Designing a minibinder against a cyclic di-GMP phosphodiesterase

A tryptophan in a surface loop is the landmark of this site on a cyclic di-GMP phosphodiesterase from Eubacteriales. Beside it lie helices bearing aromatic rings and several lysines. All structures and binding effects described here come from computation, and none has been measured.

The target sequence, possibly a single domain of the enzyme: MSNDNDFDLFESNIDDLLKLLKFDSNTYKHSMNVAQYSKKFTELLGDEVNINTIYYSGLFHDIGKIKVDSSILNKKSELKPEEFSSMMKHSQFGYNILKRTHMPKEMKFAAFFHHERWDGKGYPWHLEAGQIPKVARLISICDVFDALTSDRPYRKAYSIEKALNIMQNSKGQFDRELFKAFIDNLDSIIDR

The starting binder, 63 residues long: MKEEDKERLYELMEKLKKTNDPELKEEFFKLIREAIRTSSEDELDEYFSTDEFQDFLNNHDIF

Computed backbone of the complex, before any changes:
């Protein structure tokens, strides 16, 4: 059937997702950084994967936050347990948004599983180790790195050295070999 | 995904619509994790993308 129409629909859906992502400037800035880090990291790994799909997986990993109550999303203090439970739903909201816009499985898995931890203590399903799709394991590292190295309303960015120290001390959170590769390639990933 | 796993997941989802039994929740997660371990990502995406599965996740606060 028409391949040009399928490509145009994909690009149109990406444009719509981009417009939605701009609902919150902090989420948008974070998402752009994660997309760039994820793309560069994947390029350096040399994996046989679609680099654009990885870029968009990083870009839209948090798209589900559009459905989180703004009072929870923008809260400047620690979330109460019920508020944190509501925040965790961005992973399933993101999956649904990406499913409804016919995005590839990698993008949907990244949105759903990027908060899973290698040790099984993450969410939403407590996946452990190799149960976690690789795209989600990769984006989790880039996500946490950006969160630590970007200014926040309540905290200035940490230095790269301090951010890496914090991440190394988060025993069990990250795929060990993937995180080592991230560290080994960090200068190239951040383009400094 | 194994058909046996799909059938058991369906049964658990139907029960979990009616109760917050923590043993049933744990059984659900164990089965999901086993299905993930034994299935390709394409098989998982096909199952997770079904309206039935998504409706369950969206309408029942399991997390």
């Amino acid at each position: 059937m028409s391949n040009d129409n399928d490509f145009d629909l994909f690009e149109s859906n990406i444009d719509d997702l981009l417009k939605l992502l701009k609902f919150d400037s902090n989420t948008y800035k974070h998402s752009m950084n994660v997309a760039q880090y994820s793309k560069k990291f994947t390029e350096l790994l040399g994996d046989e994967v679609n680099i654009n799909t990885i870029y968009y997986s990083g870009l839209f990993h948090d798209i589900g936050k559009i459905k989180v109550d703004s009072s929870i999303l923008n809260k400047k203090s620690e979330l109460k347990p019920e508020e944190f439970s509501s925040m965790m739903k961005h992973s399933q909201f993101g999956y649904n948004i990406l499913k409804r816009t016919h995005m590839p499985k990698e993008m949907k898995f990244a949105a759903f599983f990027h908060h899973e931890r290698w040790d099984g203590k993450g969410y939403p399903w407590h996946l452990e180790a190799g149960q976690i799709p690789k795209v989600a394991r990769l984006i989790s590292i880039c996500d946490v790195f950006d969160a630590l190295t970007s200014d926040r309303p309540y905290r200035k960015a940490y230095s790269i050295e301090k951010a890496l120290n914090i991440m190394q001390n988060s025993k069990g959170q990250f795929d060990r070999e993937l995180f080592k590769a991230f560290i080994d390639n960090l200068d190239s990933i951040i383009d400094r | 995904m194994k058909e046996e796993d799909k059938e058991r997941l369906y049964e658990l989802m139907e029960k979990l619509k009616k109760t917050n039994d923590p043993e049933l929740k744990e059984e659900f997660f164990k089965l999901i994790r086993e299905a993930i371990r034994t299935s390709s990502e394409d098989e998982l995406d096909e199952y997770f993308s079904t309206d039935e599965f998504q409706d369950f996740l969206n309408n029942h606060d399991i997390f």

At the start, the target's Trp125 is surrounded by binder residues Phe29, Ile32, Arg33 and Ile36 from helix 2, Phe48 from helix 3, Phe53 and Leu57 from helix 4, and the terminal Phe63. The binder's Asp42, Asp45 and Asp51 form salt bridges with the target's Lys105, Lys108 and Lys99, respectively. Every mutation is in the binder, and each mutant is built from and compared with the best design so far, the incumbent.

Mutant 1. Leu31 to Val, Ile32 to Val and Glu41 to Trp are together computed to be unfavorable. Position 31 has no lasting target contact either way, and Val32 still meets the target's Trp125. Trp41 keeps the glutamate's contacts with target Lys105 and Phe109 and adds Phe113 and Pro133. The wider contact does not explain the setback, though the smaller valines might loosen the binder's own packing.

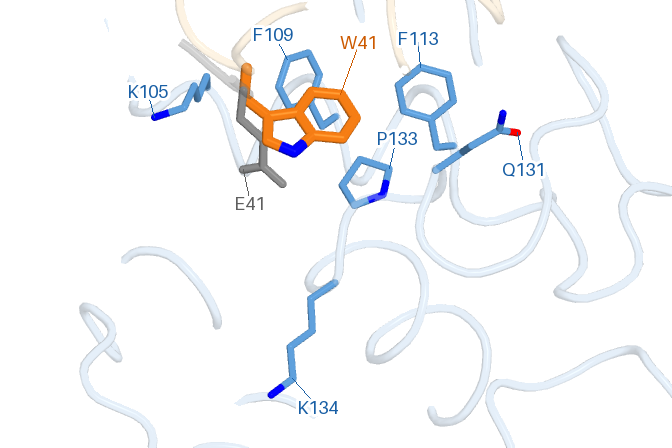
Glu41 to Trp near target Lys105, Phe109, Phe113 and Pro133, with the old side chain gray, the new one orange and target residues blue. Only one of the repeated predictions is pictured each time, with dashes for its possible hydrogen bonds; the text follows the consensus of the predictions, so the two can differ.

Mutant 2. Asp51 to Glu with Phe63 to Tyr is computed to be strongly unfavorable, and the binder can no longer be placed reliably. Asp51 pairs with the target's Lys99, while Phe63 rests against its Pro124 and Trp125. Both mutations look conservative, but a longer acid could misalign the salt bridge, and a hydroxyl could be costly to bury.

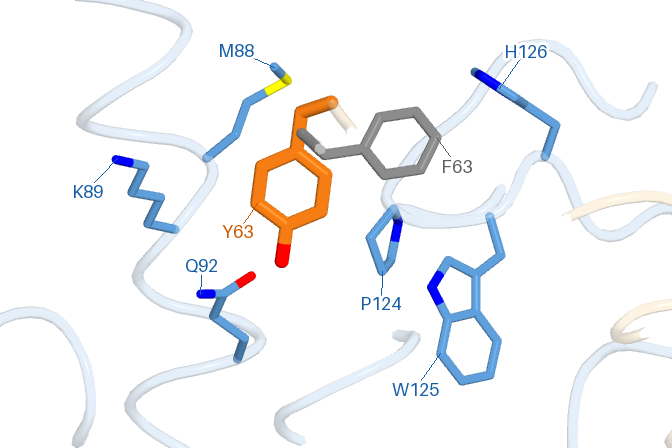
Phe63 to Tyr, overlaid on the earlier pose, near target Gln92, Pro124 and Trp125.

Mutant 3. Asp45 to Trp and Gln54 to Asn are computed to be a very unfavorable pair, leaving no dependable model of the complex. Asp45 hydrogen-bonds to target Tyr95, pairs with Lys108 and lies against Lys105 and Phe109. Tryptophan adds bulk and cannot form that salt bridge. Shortening Gln54 may also withdraw it from the target's Tyr95 and Lys99.

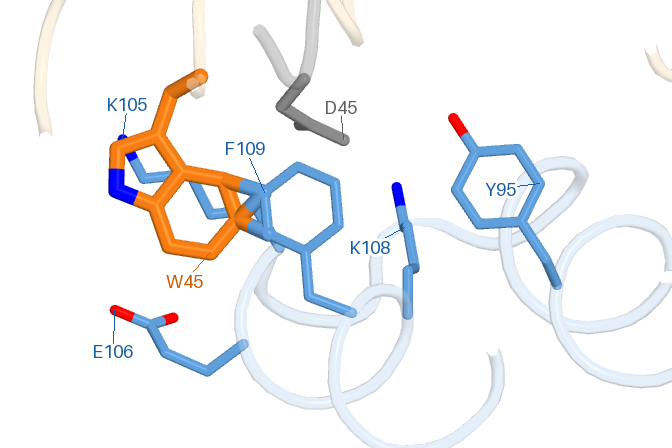
Asp45 to Trp among target Tyr95, Lys105, Lys108 and Phe109.

Mutant 4. With Ile36 to Gln, Glu41 to Phe and Leu57 to Ile, the computed effect is heavily unfavorable and the binding mode uncertain. Glutamine brings a polar amide to where Ile36 covers target Trp125, Leu127 and Gln131. Isoleucine branches closer to the backbone than Leu57, possibly spoiling its fit against target Phe112 and Trp125. Phe41 removes an acid near the target's Lys105, and the three effects cannot be separated.

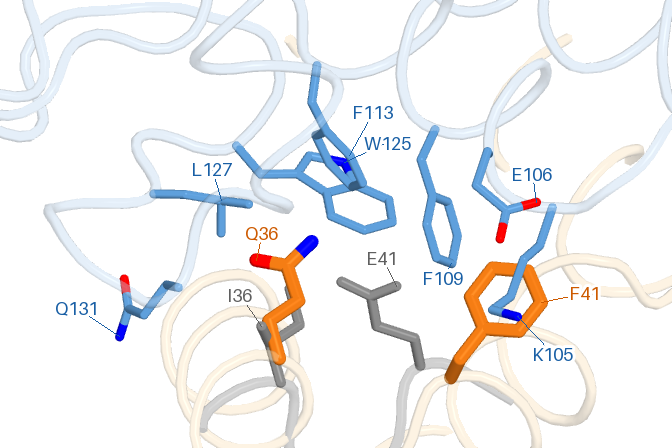
Ile36 to Gln and Glu41 to Phe, overlaid on the earlier pose, near target Lys105, Phe109, Trp125 and Leu127.

Mutant 5. Ile36 to Leu plus Ser49 to Trp is computed to be highly unfavorable, with no trustworthy placement. The small hydroxyl of Ser49 hydrogen-bonds to the target's Tyr95 and Lys108, the same partners Asp45 uses. An indole could well crowd this polar cluster, although leucine also reshapes the surface offered to target Trp125 and Leu127.

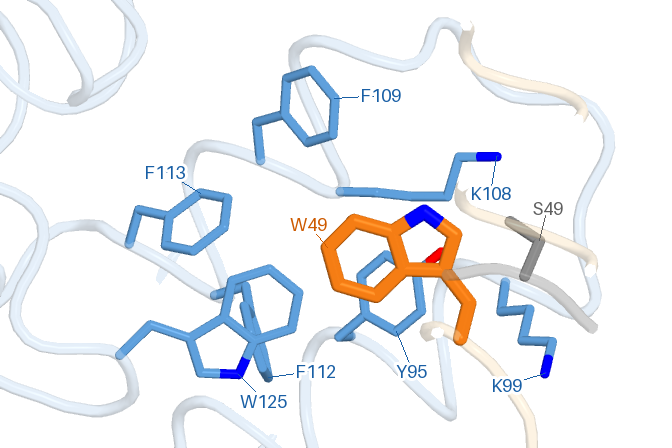
Ser49 to Trp near target Tyr95, Lys99 and Lys108.

Mutant 6. The calculation finds Arg33 to His with Ile36 to Tyr unfavorable. His33 retains the arginine's hydrogen bond to the backbone of target Trp125, gives up Leu127, and reaches His126 and Gln131. Tyr36 keeps the isoleucine's partners and adds the target's Phe113. The contacts offer no clear reason for the decline, a reminder that touching more of the target need not mean fitting it better.

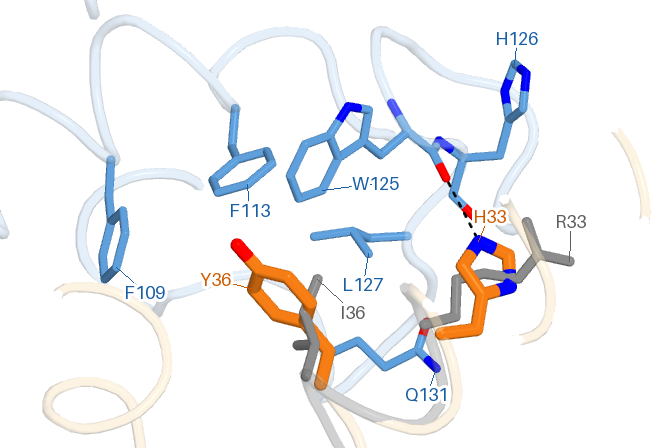
Arg33 to His and Ile36 to Tyr beside target Phe113, Trp125, His126 and Leu127.

Mutant 7. Ile36 to Val, Asp51 to Val and Asn58 to His are computed to be unfavorable as a set, and the pose becomes uncertain. Val36 offers less surface to target Trp125 and Leu127, and Val51 cannot pair with Lys99. Asn58 only grazes the target's Gln92 and Asn96, so the first two mutations are the more obvious suspects.

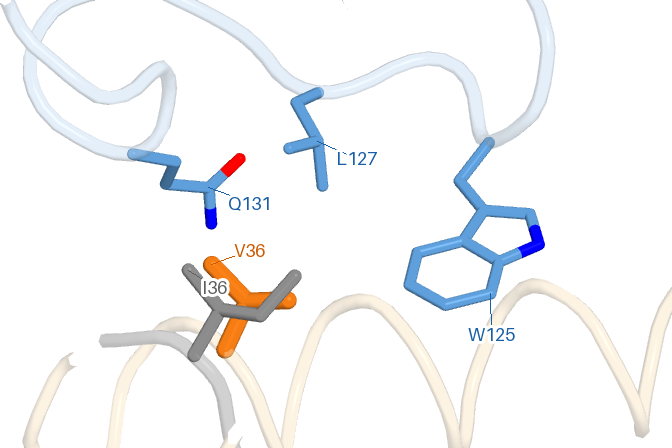
Ile36 to Val near target Trp125, Leu127 and Gln131.

Mutant 8. Arg33 to Tyr, Asp45 to Glu and Phe53 to Glu give a sharply unfavorable computed result, without a credible pose. Tyr33 gives up the arginine that bonds to the backbone of target Trp125, and Glu53 replaces a ring beside that tryptophan with a charge, which is expensive to bury. Glu45 stays acidic, but its extra length may not suit the target's Tyr95 and Lys108.

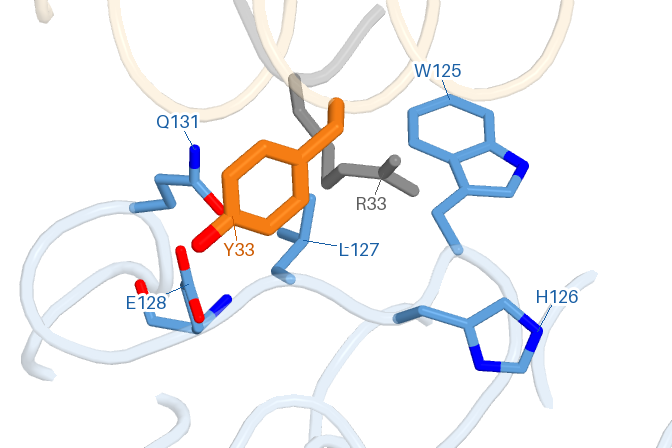
Arg33 to Tyr, overlaid on the earlier pose, near target Trp125, His126 and Leu127.

Mutant 9. Tyr10 to Lys with Asn58 to Thr is computed to be favorable, and this mutant becomes the incumbent. Position 10, in helix 1, has no persistent target contact before or after. Thr58 brushes target Gln92, whereas the asparagine also brushed Asn96. Elsewhere the binder's Phe48 gains the target's Tyr95, while Ser49 and Gln54 lose contact with target Lys99. A small reseating may underlie the gain, but neither mutation can be credited alone.

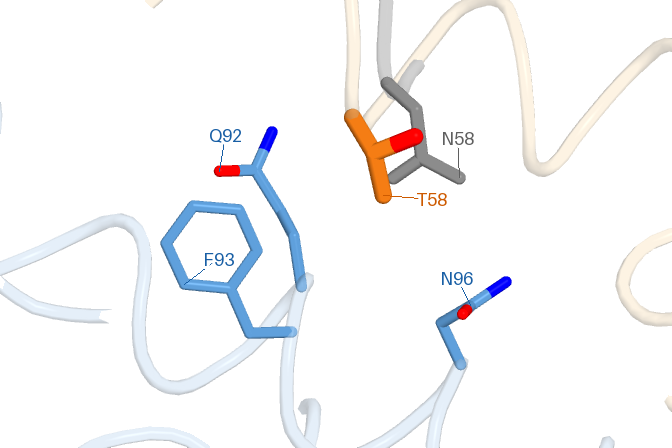
Asn58 to Thr near target Gln92, Phe93 and Asn96.

Mutant 10. Combining Glu41 to Gln, Phe48 to Trp and Phe53 to Val is computed to be very unfavorable, and no reliable complex emerges. In the incumbent, Phe48 spans target Tyr95 and Trp125, and Phe53 also leans on Trp125. Enlarging one ring while removing the other plausibly distorts the tryptophan's cradle. Gln41 additionally removes a charge near the target's Lys105.

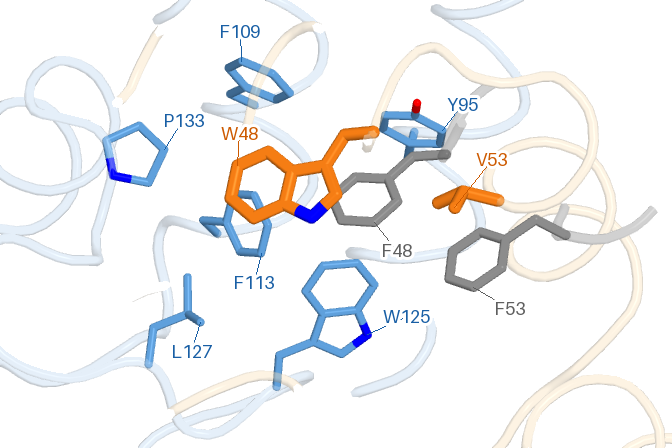
Phe48 to Trp and Phe53 to Val near target Tyr95, Phe109 and Trp125.

Mutant 11. Glu41 to Ile and Asp61 to Tyr come out unfavorable in the calculation. Ile41 leaves target Lys105, keeps Phe109 and gains the nonpolar Phe113, Leu127 and Pro133. Tyr61 loses the aspartate's faint contact with target Lys89. Binder Asp51 gains the target's Arg100 and Gln54 its Asn96, but Phe29 parts from Trp125, and Arg33 loses both its hydrogen bond there and its contact with Leu127. The new contacts may come at the expense of helix 2's hold on the loop.

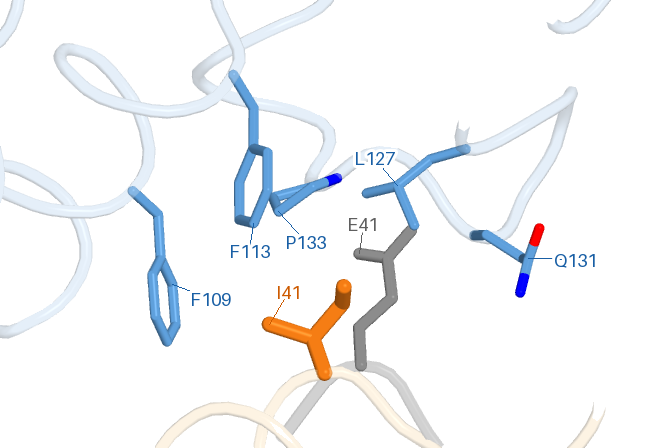
Glu41 to Ile, with the old binder overlaid on the new pose, near target Phe109, Phe113, Leu127 and Pro133.

Mutant 12. For Asp42 to Trp with Thr58 to Phe, the computed change is strongly unfavorable and the placement doubtful. Trp42 cannot keep the salt bridge to the target's Lys105, and Phe58 puts a large nonpolar ring where threonine skims the polar target residue Gln92. Lost charge pairing, added bulk or both could be responsible.

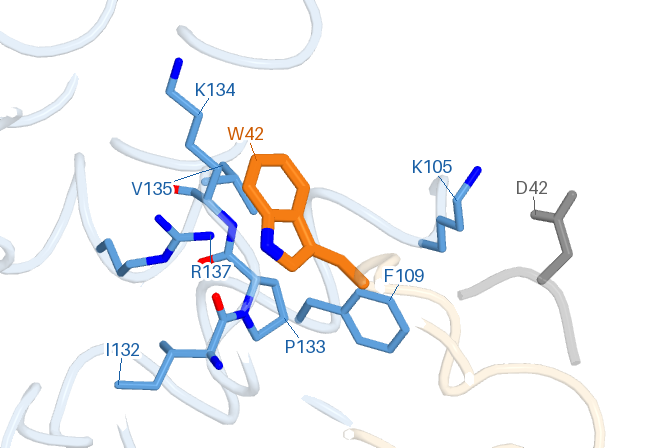
Asp42 to Trp, overlaid on the earlier pose, near target Lys105, Phe109 and Pro133.

Mutant 13. Asn20 to Asp with Ile32 to Val is computed to be markedly unfavorable. Position 20, in a binder loop, makes no stable target contact in either form. Val32 touches the target's Trp125 as isoleucine does, and binder Ser49 regains target Lys99. These contacts do not account for so large a drop.

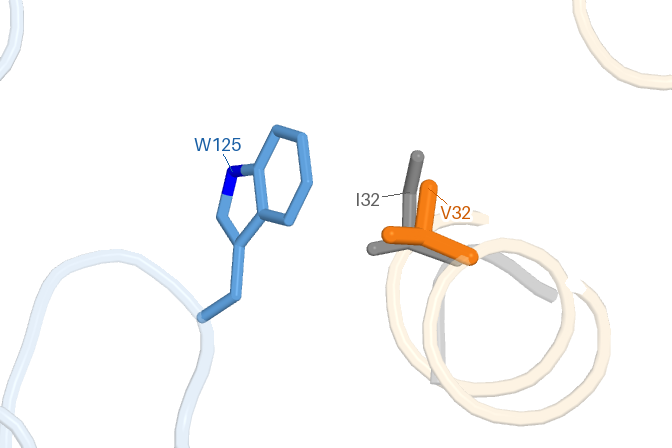
Ile32 to Val beside target Trp125.

Mutant 14. Asp45 to Ile, Phe53 to Ile and Leu57 to Arg are computed to be deeply unfavorable, with no convincing binding mode. Isoleucine at 45 can neither hydrogen-bond to target Tyr95 nor pair with Lys108. Ile53 removes a ring from beside the target's Trp125, and Arg57 brings charge to where leucine meets Phe112 and Trp125. Both the polar and the nonpolar parts of the interface probably suffer.

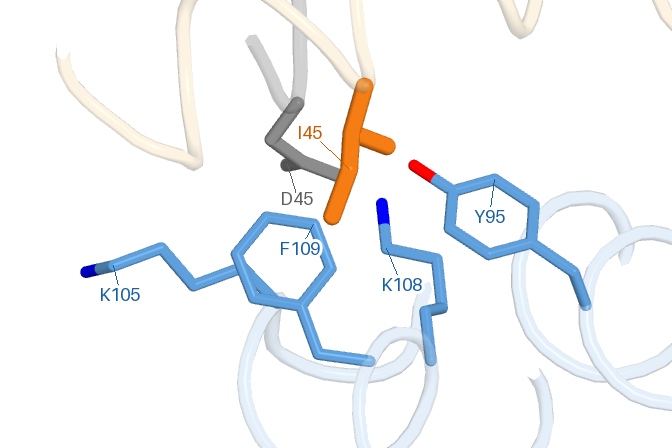
Asp45 to Ile, overlaid on the earlier pose, among target Tyr95, Lys105, Lys108 and Phe109.

Mutant 15. Asp5 to His, Phe29 to His and Ile32 to Val are computed to be strongly favorable, and all three pass into the new incumbent. Position 5 makes no regular target contact. Phe29 touches target Trp125 and His126, whereas His29 touches only Trp125, which Val32 also retains. The binder's Phe28 and Arg33 now nestle against that tryptophan, and Phe48 moves from it to target Phe112. Arg33 leaves Leu127, and Asp42 loses its close packing with Lys105 but keeps the salt bridge. Smaller side chains may let helix 2 settle differently around the indole. Since Val32 also appears in unfavorable mutants 1 and 13, its effect may depend on its companions.

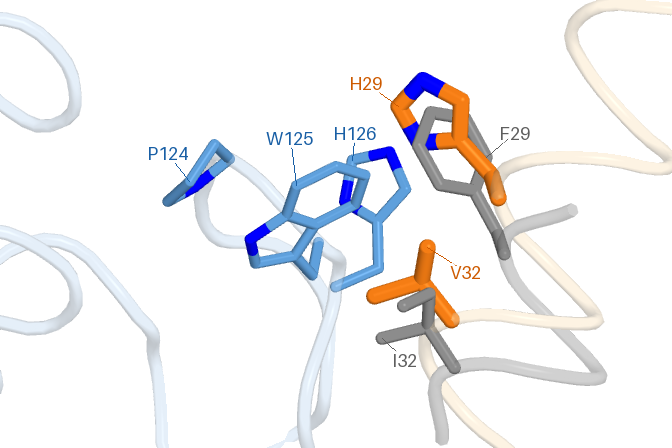
Phe29 to His and Ile32 to Val beside target Pro124, Trp125 and His126.

Mutant 16. Lys15 to Leu, Glu23 to Lys and Glu41 to Trp are computed to be roughly neutral, so the incumbent stays. Positions 15 and 23 do not engage the target steadily. Trp41 keeps target Lys105 and Phe109 and adds Gln131 and Pro133. Binder Asp42 sits closer against Lys105, and Ser49 and Gln54 contact Lys99, but Asp55 loses a salt bridge to the target's Arg100. Gains and losses may simply cancel.

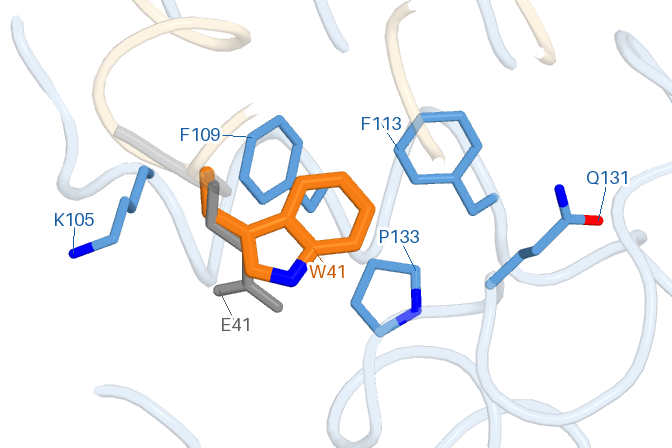
Glu41 to Trp near target Lys105, Phe109, Gln131 and Pro133.

Mutant 17. Asp42 to Leu with Asp45 to Asn is computed to be severely unfavorable, leaving the binder without a well-defined position. The mutations remove the charges that pair with target Lys105 and Lys108. Asparagine nearly preserves aspartate's shape and can still hydrogen-bond, which suggests that charge matters on helix 3, though the two positions are not tested separately.

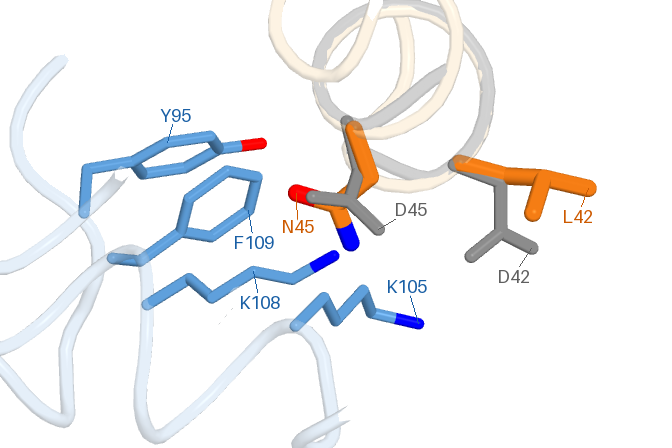
Asp42 to Leu and Asp45 to Asn, overlaid on the earlier pose, near target Tyr95, Lys105 and Lys108.

The best design overall is mutant 15, computed to be far more favorable than the start and modelled with a confident interface. It carries Asp5 to His, Tyr10 to Lys, Phe29 to His, Ile32 to Val and Asn58 to Thr.

Its sequence: MKEEHKERLKELMEKLKKTNDPELKEEFHKLVREAIRTSSEDELDEYFSTDEFQDFLTNHDIF

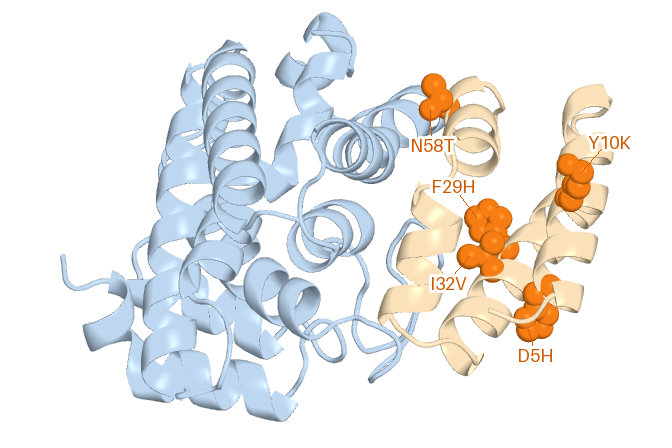
The final complex, with the target pale blue, the binder pale orange and side chains that differ from the start as orange spheres.

The predictions favor a snug, largely nonpolar cradle for the target's Trp125. The binder supplies rings at 28, 53 and 63, leucine at 57, the smaller His29 and Val32 in combination, and Arg33 bonding to the loop's backbone. Alongside, Ile36 covers target Leu127, and Phe48 meets Tyr95 and Phe112.

They also favor short acids facing the target's positive charges: Asp42 for Lys105, Asp45 for Lys108, Asp51 for Lys99 and Asp55 for Arg100. Modest polar side chains complete the fit, with Ser49 bonding to target Tyr95 and Lys108, and Gln54 and Thr58 to Gln92.

The predictions argue against replacing the aspartates at 42, 45 and 51, altering Ile36, crowding position 49, or putting charge at 53 or 57. No mutant with extra nonpolar contact at 41 improves on its incumbent. Because mutations always come in groups, these preferences are inferences about combinations, and no single position is proven.